# Reading a Nanobody Interface: Mutations Against YerC/YecD

The target is the TrpR-related protein YerC/YecD from an unclassified member of the Bacillota; the sequence used may be one domain of a longer protein. Its name links it to the Trp repressor, a helical DNA-binding protein.

Target sequence: MDDKYLMLYEAFLTCESQDEIRVFLEDVCTYKEIEAMADRLWVARLLSAGYTYEHIEKMTSISSATISRVNRCLIKGNGGYRNVLEKSGTK

The binding site is mostly helical. Helices supply Y31, E35, W42, R45, L46, A49, H55, M59 and S88, and a short loop supplies G50, Y51 and T52. The site therefore mixes greasy and aromatic surface (W42, L46, M59, Y51) with charge: E35 is acidic and R45 is basic.

The binder is a nanobody, a single antibody domain that grips mainly with three loops, CDR1 to CDR3. Residues are numbered sequentially along each chain, not by an antibody scheme.

Starting binder: QVQLQESGGGLVQAGGSLRLSCAASGSLAAYKVVGWYRQAPGKQRELVAAILNLRFTNYANSVKGRFTISRDNAANTVYLQMNSLKPEDTAVYYCNVDRPLPGGRIDEYWGQGTQVTVSS

Structure prediction before any mutation:
Amino acid sequence: MDDKYLMLYEAFLTCESQDEIRVFLEDVCTYKEIEAMADRLWVARLLSAGYTYEHIEKMTSISSATISRVNRCLIKGNGGYRNVLEKSGTK
Amino acid sequence: QVQLQESGGGLVQAGGSLRLSCAASGSLAAYKVVGWYRQAPGKQRELVAAILNLRFTNYANSVKGRFTISRDNAANTVYLQMNSLKPEDTAVYYCNVDRPLPGGRIDEYWGQGTQVTVSS
Repeated sequence: MDDKYLMLYEAFLTCESQDEIRVFLEDVCTYKEIEAMADRLWVARLLSAGYTYEHIEKMTSISSATISRVNRCLIKGNGGYRNVLEKSGTK
Repeated sequence: QVQLQESGGGLVQAGGSLRLSCAASGSLAAYKVVGWYRQAPGKQRELVAAILNLRFTNYANSVKGRFTISRDNAANTVYLQMNSLKPEDTAVYYCNVDRPLPGGRIDEYWGQGTQVTVSS
């Protein structure tokens, strides 16, 4: 196992509040990288709520390619979206 | 079926503030997304702010930090607080609610719109 990836995962587990996560992400990521992650999670929530690609594009201006990628991860991914959405009380 | 009525629009100087209201004739909790859109002359209607599942907010990049969406469940009313207004915010503002239906259809309702004009 690559130690730098384990170190990254452990760093997230070390954060104990939203504010600590925000500050860590702001140091590690560019603004655009954070925005893209937030957009993908927003799309995941809309897809899980039953919205169609067409309506999500209209609502958000996020590309159909991005929506399709998120949907594939929801259905056939590693369970990352599903786990987060279930634990956060949406659906 | 719900009816939506916007109020609070008008003429304001750049840098000023307005608070838009949208009164609903029925329960807003029946809808998954409640929000505000705007349409400027010659442009497509765009999302301004939305609340998903009574909890999560999303803002257009052009309004982040200046506009705040909120709701009052007891009053069945949605608000848009608009601060630090710019001439580019000039548009007709629409209240909207929607929810998905079986078969890929969307049950949605729009208000008639309220004009916001920001002069320099």

In the starting model, CDR2 lies over target W42, R45 and L46, while CDR1 and CDR3 gather around target Y51. Each mutant below is built on the best design so far, called the parent. The structures and the outcomes are both computed; no experiment has tested any of them.

## 1. F56→V + T57→I + R99→Y

Binder F56, in CDR2, lies against target W42, R45 and T90. Its neighbor T57 only grazes W42, and R99 in CDR3 only grazes Y51. From what the model says, F56→V + T57→I + R99→Y likely diminishes binding by a large margin, so the parent is kept. The model finds no reliable bound arrangement, so there are no new contacts to compare. Valine is smaller than phenylalanine and has no ring, which may matter beside W42, but three mutations came together and none can be blamed alone.

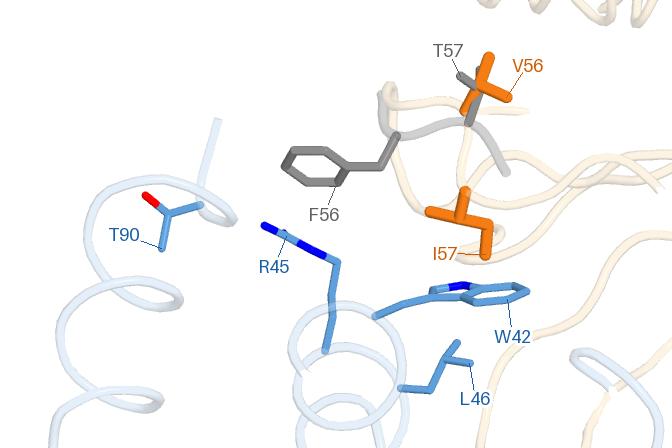
Close-up of F56→V and T57→I, with old side chains gray, new ones orange, and target residues W42, R45, L46 and T90 blue. Each close-up shows one of several predicted models, with close polar atoms joined by dashes; only those that persist from model to model count as bonds in the text.

## 2. I106→F

Binder I106, in CDR3, rests against target Y51 and H55. Bottom line on I106→F: poorer binding is predicted, and the parent is kept. The model does not settle on a trustworthy pose for F106, so its contacts cannot be read. One inference is that the larger, flat ring fits less well where a branched aliphatic chain sat.

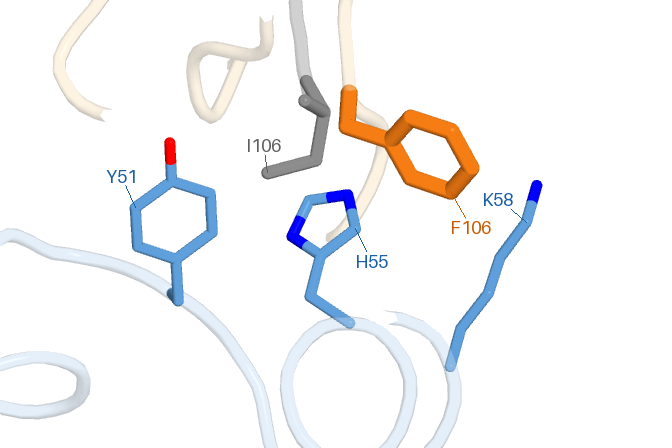
Close-up of I106→F, with target residues Y51, H55 and K58.

## 3. D98→N

Binder D98, in CDR3, hydrogen-bonds to target Y51 through its backbone, and its side chain hydrogen-bonds to Y51 and H55. It also makes side-chain contact with Y51. With D98→N installed, the binder is predicted to prove superior, and N98 is carried forward. The new asparagine keeps both kinds of hydrogen bond to Y51 and its contact there, but loses the one to H55. The gain therefore does not come from extra contacts. Asparagine is similar in size but uncharged, so it may cost less to bury.

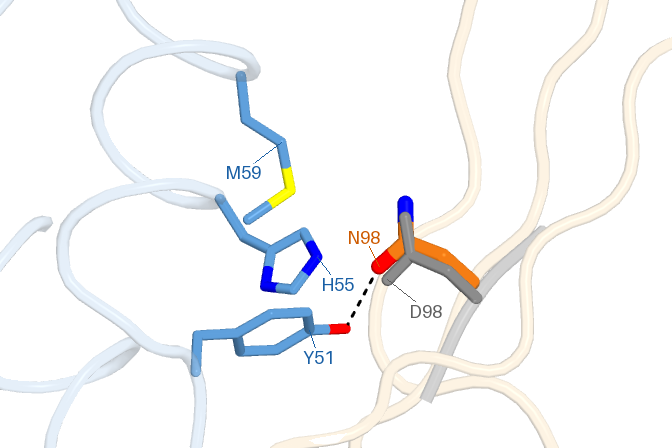
Close-up of D98→N, with target residues Y51, H55 and M59.

## 4. I106→V

Position 106 comes up again, now in the parent that carries N98. I106 still sits against target Y51 and H55. The interface with I106→V is likely equal to that of the parent, which is kept. V106 still meets H55 but no longer Y51. Valine is one carbon shorter than isoleucine yet equally greasy, which may be why so little changes.

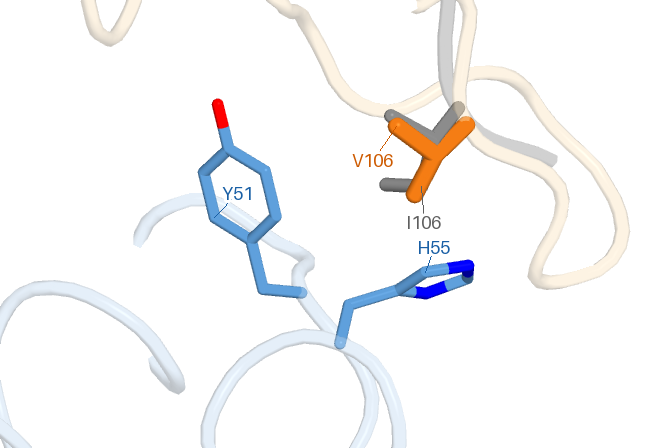
Close-up of I106→V, with target residues Y51 and H55.

## 5. T57→K

Binder T57 sits at the edge of CDR2, with only marginal contact to target W42. Entry for T57→K: relative to the parent, predicted binding persists unchanged, and the parent is kept. K57 touches W42 as lightly as threonine did. Elsewhere, binder K32 gains contact with target A49. A side chain that contributes little is probably easy to replace.

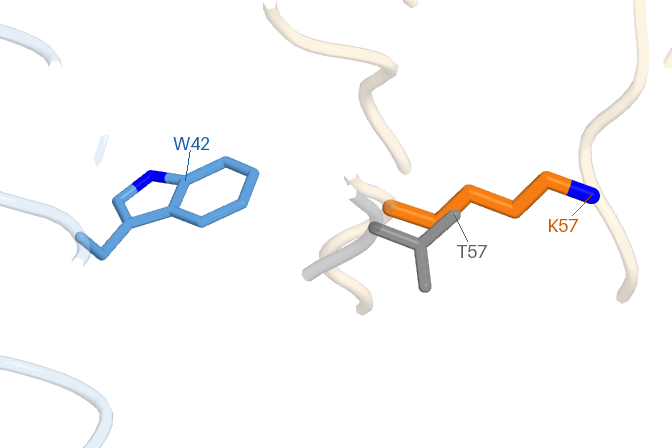
Close-up of T57→K, with target residue W42.

## 6. N53→D

Binder N53, in CDR2, hydrogen-bonds to target T90. Regarding the target, the N53→D mutant is predicted to be a better binder than the parent, and D53 is carried forward. The new aspartate gives up T90 and forms a salt bridge with target R45. Opposite charges attract, which is the likely reason for the gain.

The rest of the interface shifts too. Binder K32 and P100 now touch A49, and Y37 reaches M59. In exchange, V33 loses Y51, R55 loses its hydrogen bond to the backbone of S88, and N61 loses its hydrogen bond to E35.

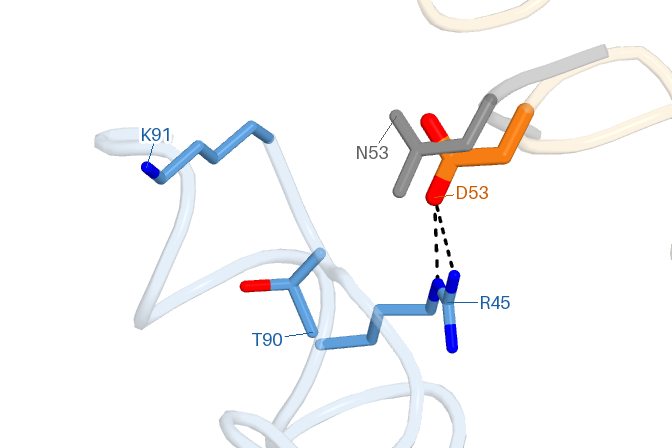
Close-up of N53→D, with target residues R45, T90 and K91.

## 7. A50→V + L54→G + I106→L

Binder A50, in CDR2, has only slight contact with target W42. L54, also in CDR2, has no steady contact with the target, and I106 lies against Y51 and H55. From what the model says, A50→V + L54→G + I106→L likely enhances binding, and all three mutations are carried forward. V50 now rests properly on W42, G54 still has no steady contact, and L106 keeps both Y51 and H55. Two contacts with H55 disappear, one from N98 and one from E108. Valine's larger greasy surface suits a tryptophan neighbor, but the mutant does not show which mutation earns the gain.

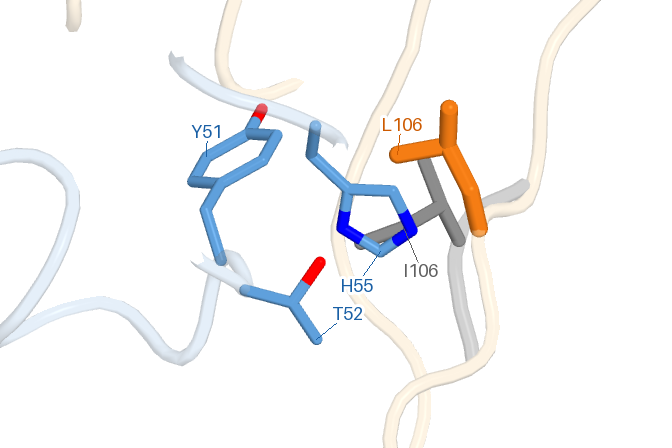
Close-up of I106→L, with target residues Y51, T52 and H55.

## 8. N98→D + L106→I + D107→E

This mutant restores two earlier residues, D98 and I106, and adds a change at D107, which has no steady target contact. In the parent, N98 bonds to target Y51 through backbone and side chain, and L106 covers Y51 and H55. Bottom line on N98→D + L106→I + D107→E: predicted binding is poorer, and the parent is kept. D98 regains its hydrogen bond to H55, I106 holds the same two residues, E107 stays uninvolved, and V33 gains M59. The contacts do not explain the loss. The return of a charge at 98 fits the earlier D98→N result, but the three changes are not separated here.

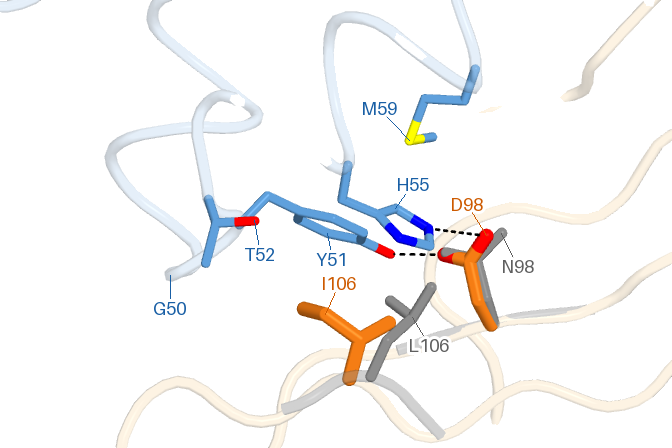
Close-up of N98→D and L106→I, with target residues G50, Y51, T52, H55 and M59.

## 9. R105→F

Binder R105, in CDR3, makes only fleeting contact with target H55. With R105→F installed, the binder is expected to prove equivalent, and the parent is kept. F105 touches H55 just as lightly. Exchanging a charged chain for an aromatic one seems to matter little at the margin of the interface.

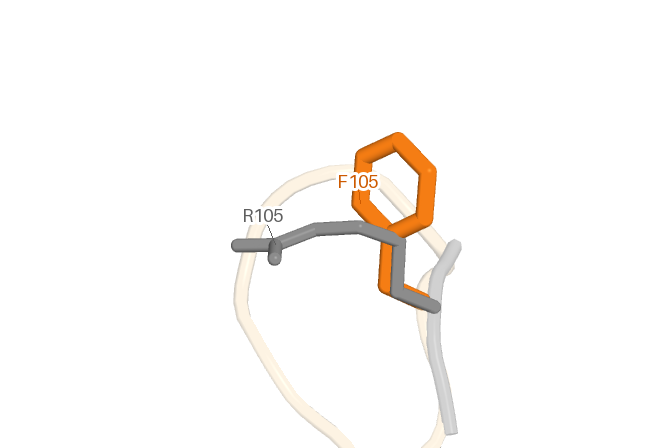
Close-up of R105→F, where no target residue is close enough to be drawn.

## 10. F56→T

Here F56 changes alone. In the current parent it covers target W42 and R45. The interface with F56→T is likely far worse than that of the parent, which is kept. T56 still touches W42 and R45 and even adds a hydrogen bond to R45. V33 regains Y51 and N61 regains E35, while K64 loses its hydrogen bond to Y31. Counting contacts would not predict so large a loss. The likeliest reason is that threonine lacks the broad aromatic surface that phenylalanine offers to W42.

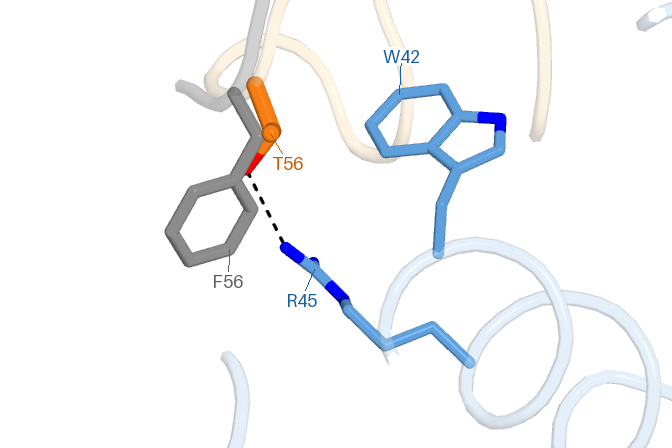
Close-up of F56→T, with target residues W42 and R45.

## 11. T57→K

The lysine mutation at T57 is repeated in the newer parent, where T57 still only skims target W42. Entry for T57→K: relative to the parent, predicted binding again holds level, and the parent is kept. K57 makes the same slight contact. The position appears tolerant in both settings.

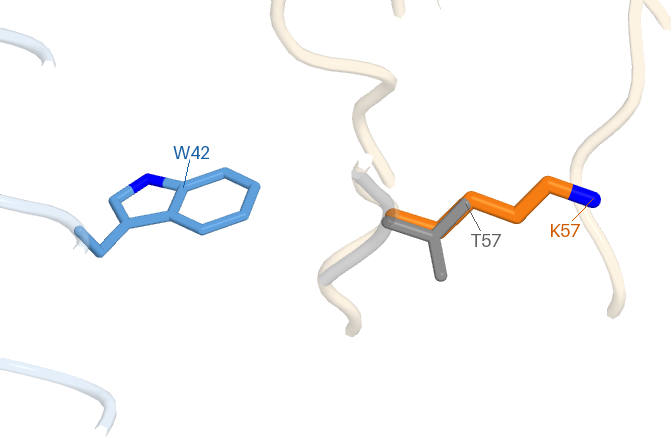
Close-up of T57→K in the newer parent, with target residue W42.

## 12. L52→F + D53→Y + N98→S

Binder L52 fills the area around target W42, R45 and L46. D53 holds its salt bridge with R45, and N98 bonds to and touches Y51. Regarding the target, the L52→F + D53→Y + N98→S mutant is predicted to be a much worse binder than the parent, which is kept. F52 keeps its three partners and adds A49. Y53 moves to A49 and T90, giving up the salt bridge. S98 keeps its hydrogen bonds to Y51 but not the side-chain packing.

Elsewhere, K32 trades its packing on A49 for a hydrogen bond to that residue's backbone, and V33 gains contacts with Y51. K64 loses both Y31 and E35. Losing charge pairs may contribute, but the mutations cannot be told apart.

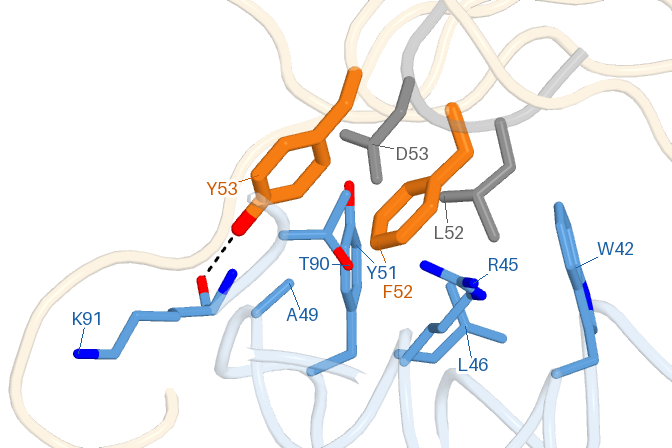
Close-up of L52→F and D53→Y, with target residues W42, R45, L46, A49, Y51, T90 and K91.

## 13. D53→S + N58→D + R99→L

Binder D53 pairs with target R45, N58 in CDR2 sits against W42, and R99 only brushes Y51. From what the model says, D53→S + N58→D + R99→L likely diminishes binding severely, and the parent is kept. No dependable pose emerges, so the new contacts are unknown. Serine cannot replace aspartate's charge opposite R45, which may be part of the loss, though the three changes remain entangled.

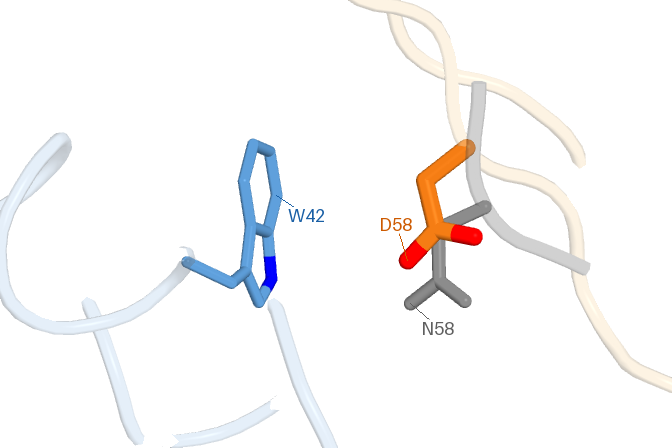
Close-up of N58→D, with target residue W42.

## 14. R99→F

R99 now changes alone, from its light contact with target Y51. Bottom line on R99→F: predicted binding is unaffected, and the parent is kept. F99 touches Y51 no more firmly. V33 gains Y51, while K64 loses its hydrogen bond to Y31 and N98 loses its backbone hydrogen bond to Y51. The arginine's charge seems dispensable here.

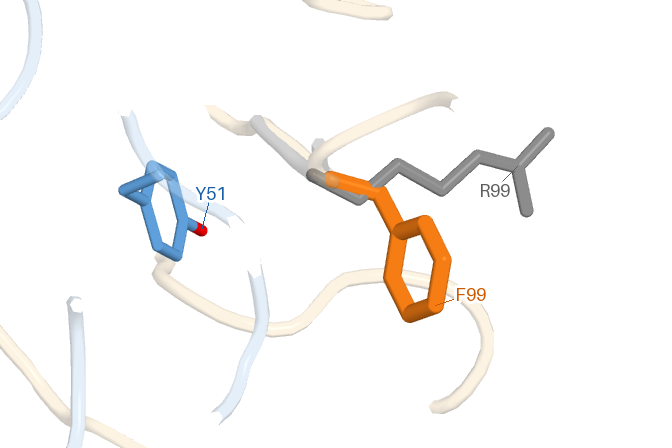
Close-up of R99→F, with target residue Y51.

## 15. V50→F + D53→G + P100→G

Binder V50 rests on target W42, D53 pairs with R45, and P100 in CDR3 lies against G50 and Y51. With V50→F + D53→G + P100→G installed, the binder is predicted to prove far inferior, and the parent is kept. The model offers no convincing pose. Glycine has no side chain, so it can supply neither the charge at 53 nor the greasy surface at 100. The share of each mutation stays unknown.

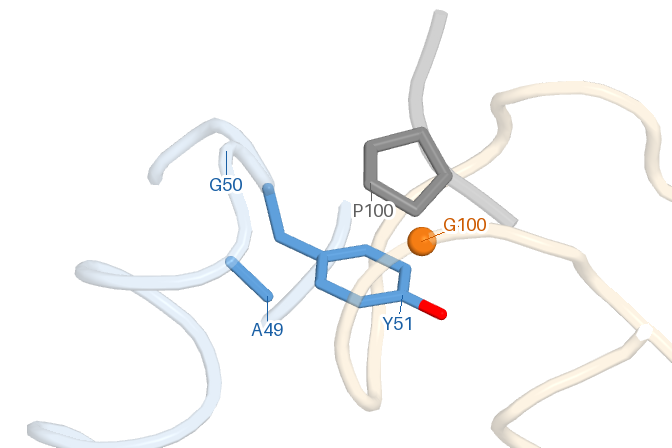
Close-up of P100→G, the mutant laid onto the earlier design's pose, with target residues A49, G50 and Y51.

## 16. L106→Y

Binder L106 lies against target Y51 and H55. The interface with L106→Y is likely worse than that of the parent, which is kept. Y106 still meets H55 but loses Y51. V106 lost the same contact without a predicted penalty, so that alone is not the explanation. Tyrosine's greater size and its polar hydroxyl are likelier reasons.

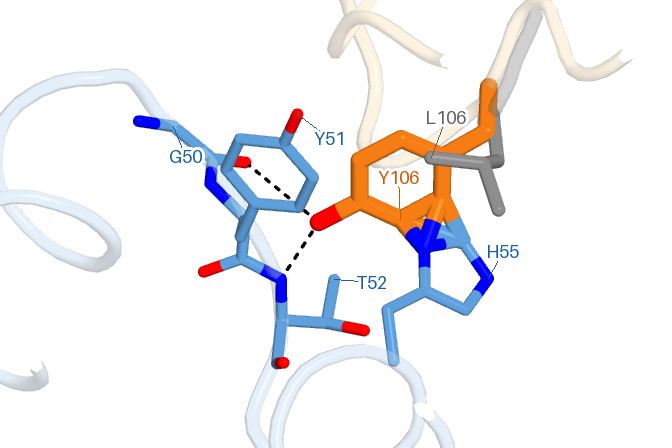
Close-up of L106→Y, with target residues G50, Y51, T52 and H55.

## 17. P100→D

P100, which covers target G50 and Y51, changes alone. Entry for P100→D: relative to the parent, predicted binding deteriorates sharply, and the parent is kept. No reliable pose is found for D100. A likely reason is that a charged side chain replaces a greasy one at a contact surface.

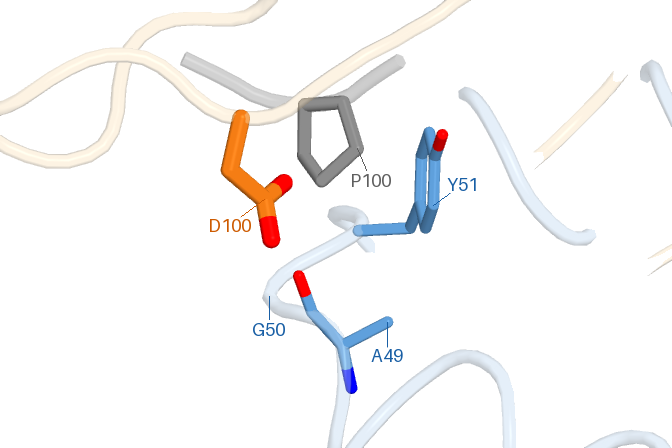
Close-up of P100→D, with target residues A49, G50 and Y51.

## 18. K32→Y

Binder K32, in CDR1, lies along target A49 and Y51. Regarding the target, the K32→Y mutant is predicted to be as good a binder as the parent, which is kept. Y32 holds A49 and Y51 and adds L46. V33 gains Y51 and M59, and R55 regains its hydrogen bond to the S88 backbone. Against that, the D53 salt bridge to R45 and the K64 salt bridge to E35 both vanish. These gains and losses may simply offset one another.

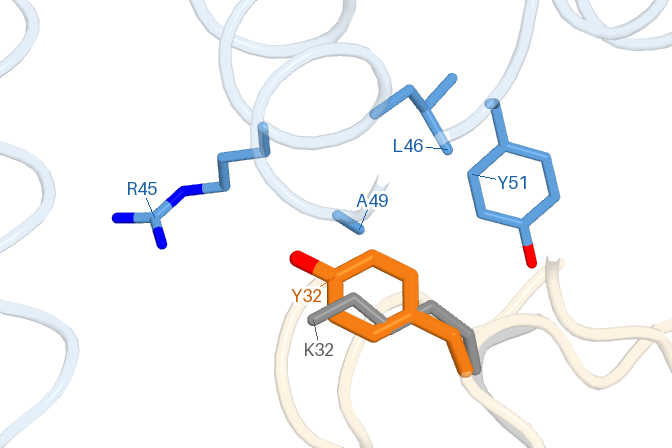
Close-up of K32→Y, with target residues R45, L46, A49 and Y51.

## 19. V50→W

Binder V50 sits on target W42. From what the model says, V50→W likely diminishes binding, and the parent is kept. W50 touches more of the target than valine did: W42, L46, M59 and T60. The contacts do not explain the loss, though tryptophan's bulk may strain the surrounding fit.

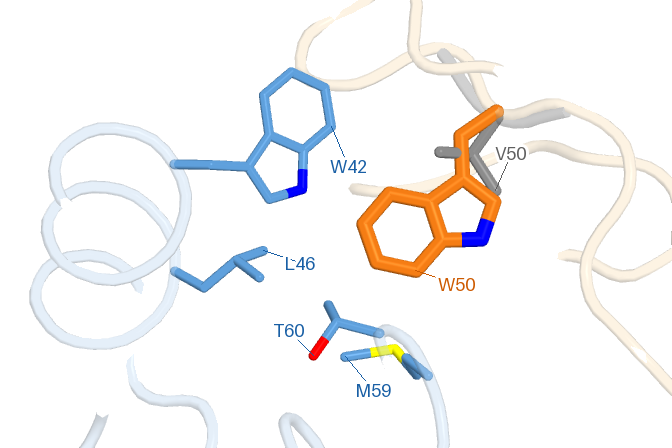
Close-up of V50→W, with target residues W42, L46, M59 and T60.

## The final design

The best design is the parent that entered the last comparison. It differs from the start by A50→V, N53→D, L54→G, D98→N and I106→L, and is predicted to be a far better binder than the start.

Final binder: QVQLQESGGGLVQAGGSLRLSCAASGSLAAYKVVGWYRQAPGKQRELVAVILDGRFTNYANSVKGRFTISRDNAANTVYLQMNSLKPEDTAVYYCNVNRPLPGGRLDEYWGQGTQVTVSS

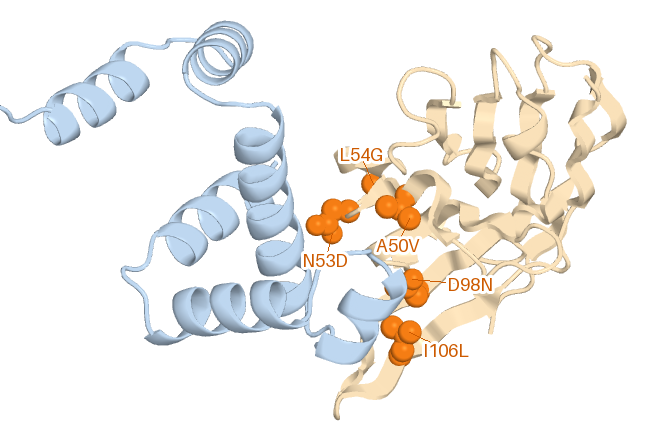
The whole final complex, with the target pale blue, the binder pale orange, and the side chains that differ from the start shown as orange spheres.

## What this target wants from a binder

The predictions favor a CDR2 that covers W42 and answers the charge on R45. Position 56 wants phenylalanine: threonine alone is much worse, and valine fails in company. Position 53 favors aspartate facing R45. Tyrosine, serine and glycine there all appear in losing combinations, although K32→Y loses the salt bridge without a predicted penalty. Position 50 appears to suit a modest greasy residue. Valine arrives in a winning trio, while tryptophan alone is worse. L52 and N58 also contact W42, but their changes were never isolated.

In CDR3, the predictions favor a neutral asparagine at 98 over aspartate, and proline at 100, where aspartate is strongly disfavored. Position 106 wants an aliphatic chain: isoleucine and valine rank alike, phenylalanine and tyrosine do worse, and leucine's own contribution is not isolated.

Positions 57, 99 and 105 lie at the margin and tolerate the single changes tried; position 32, though in firmer contact, accepts tyrosine. Such sites are reasonable places to adjust other properties. K64, which reaches Y31 and E35 in the final model, was never varied.

The things to avoid are acid at 100, loss of the ring at 56, and oversized side chains at 50 or 106. More contacts do not guarantee a better prediction: T56, D98 and W50 all add some, yet every mutant carrying them ranks below its parent.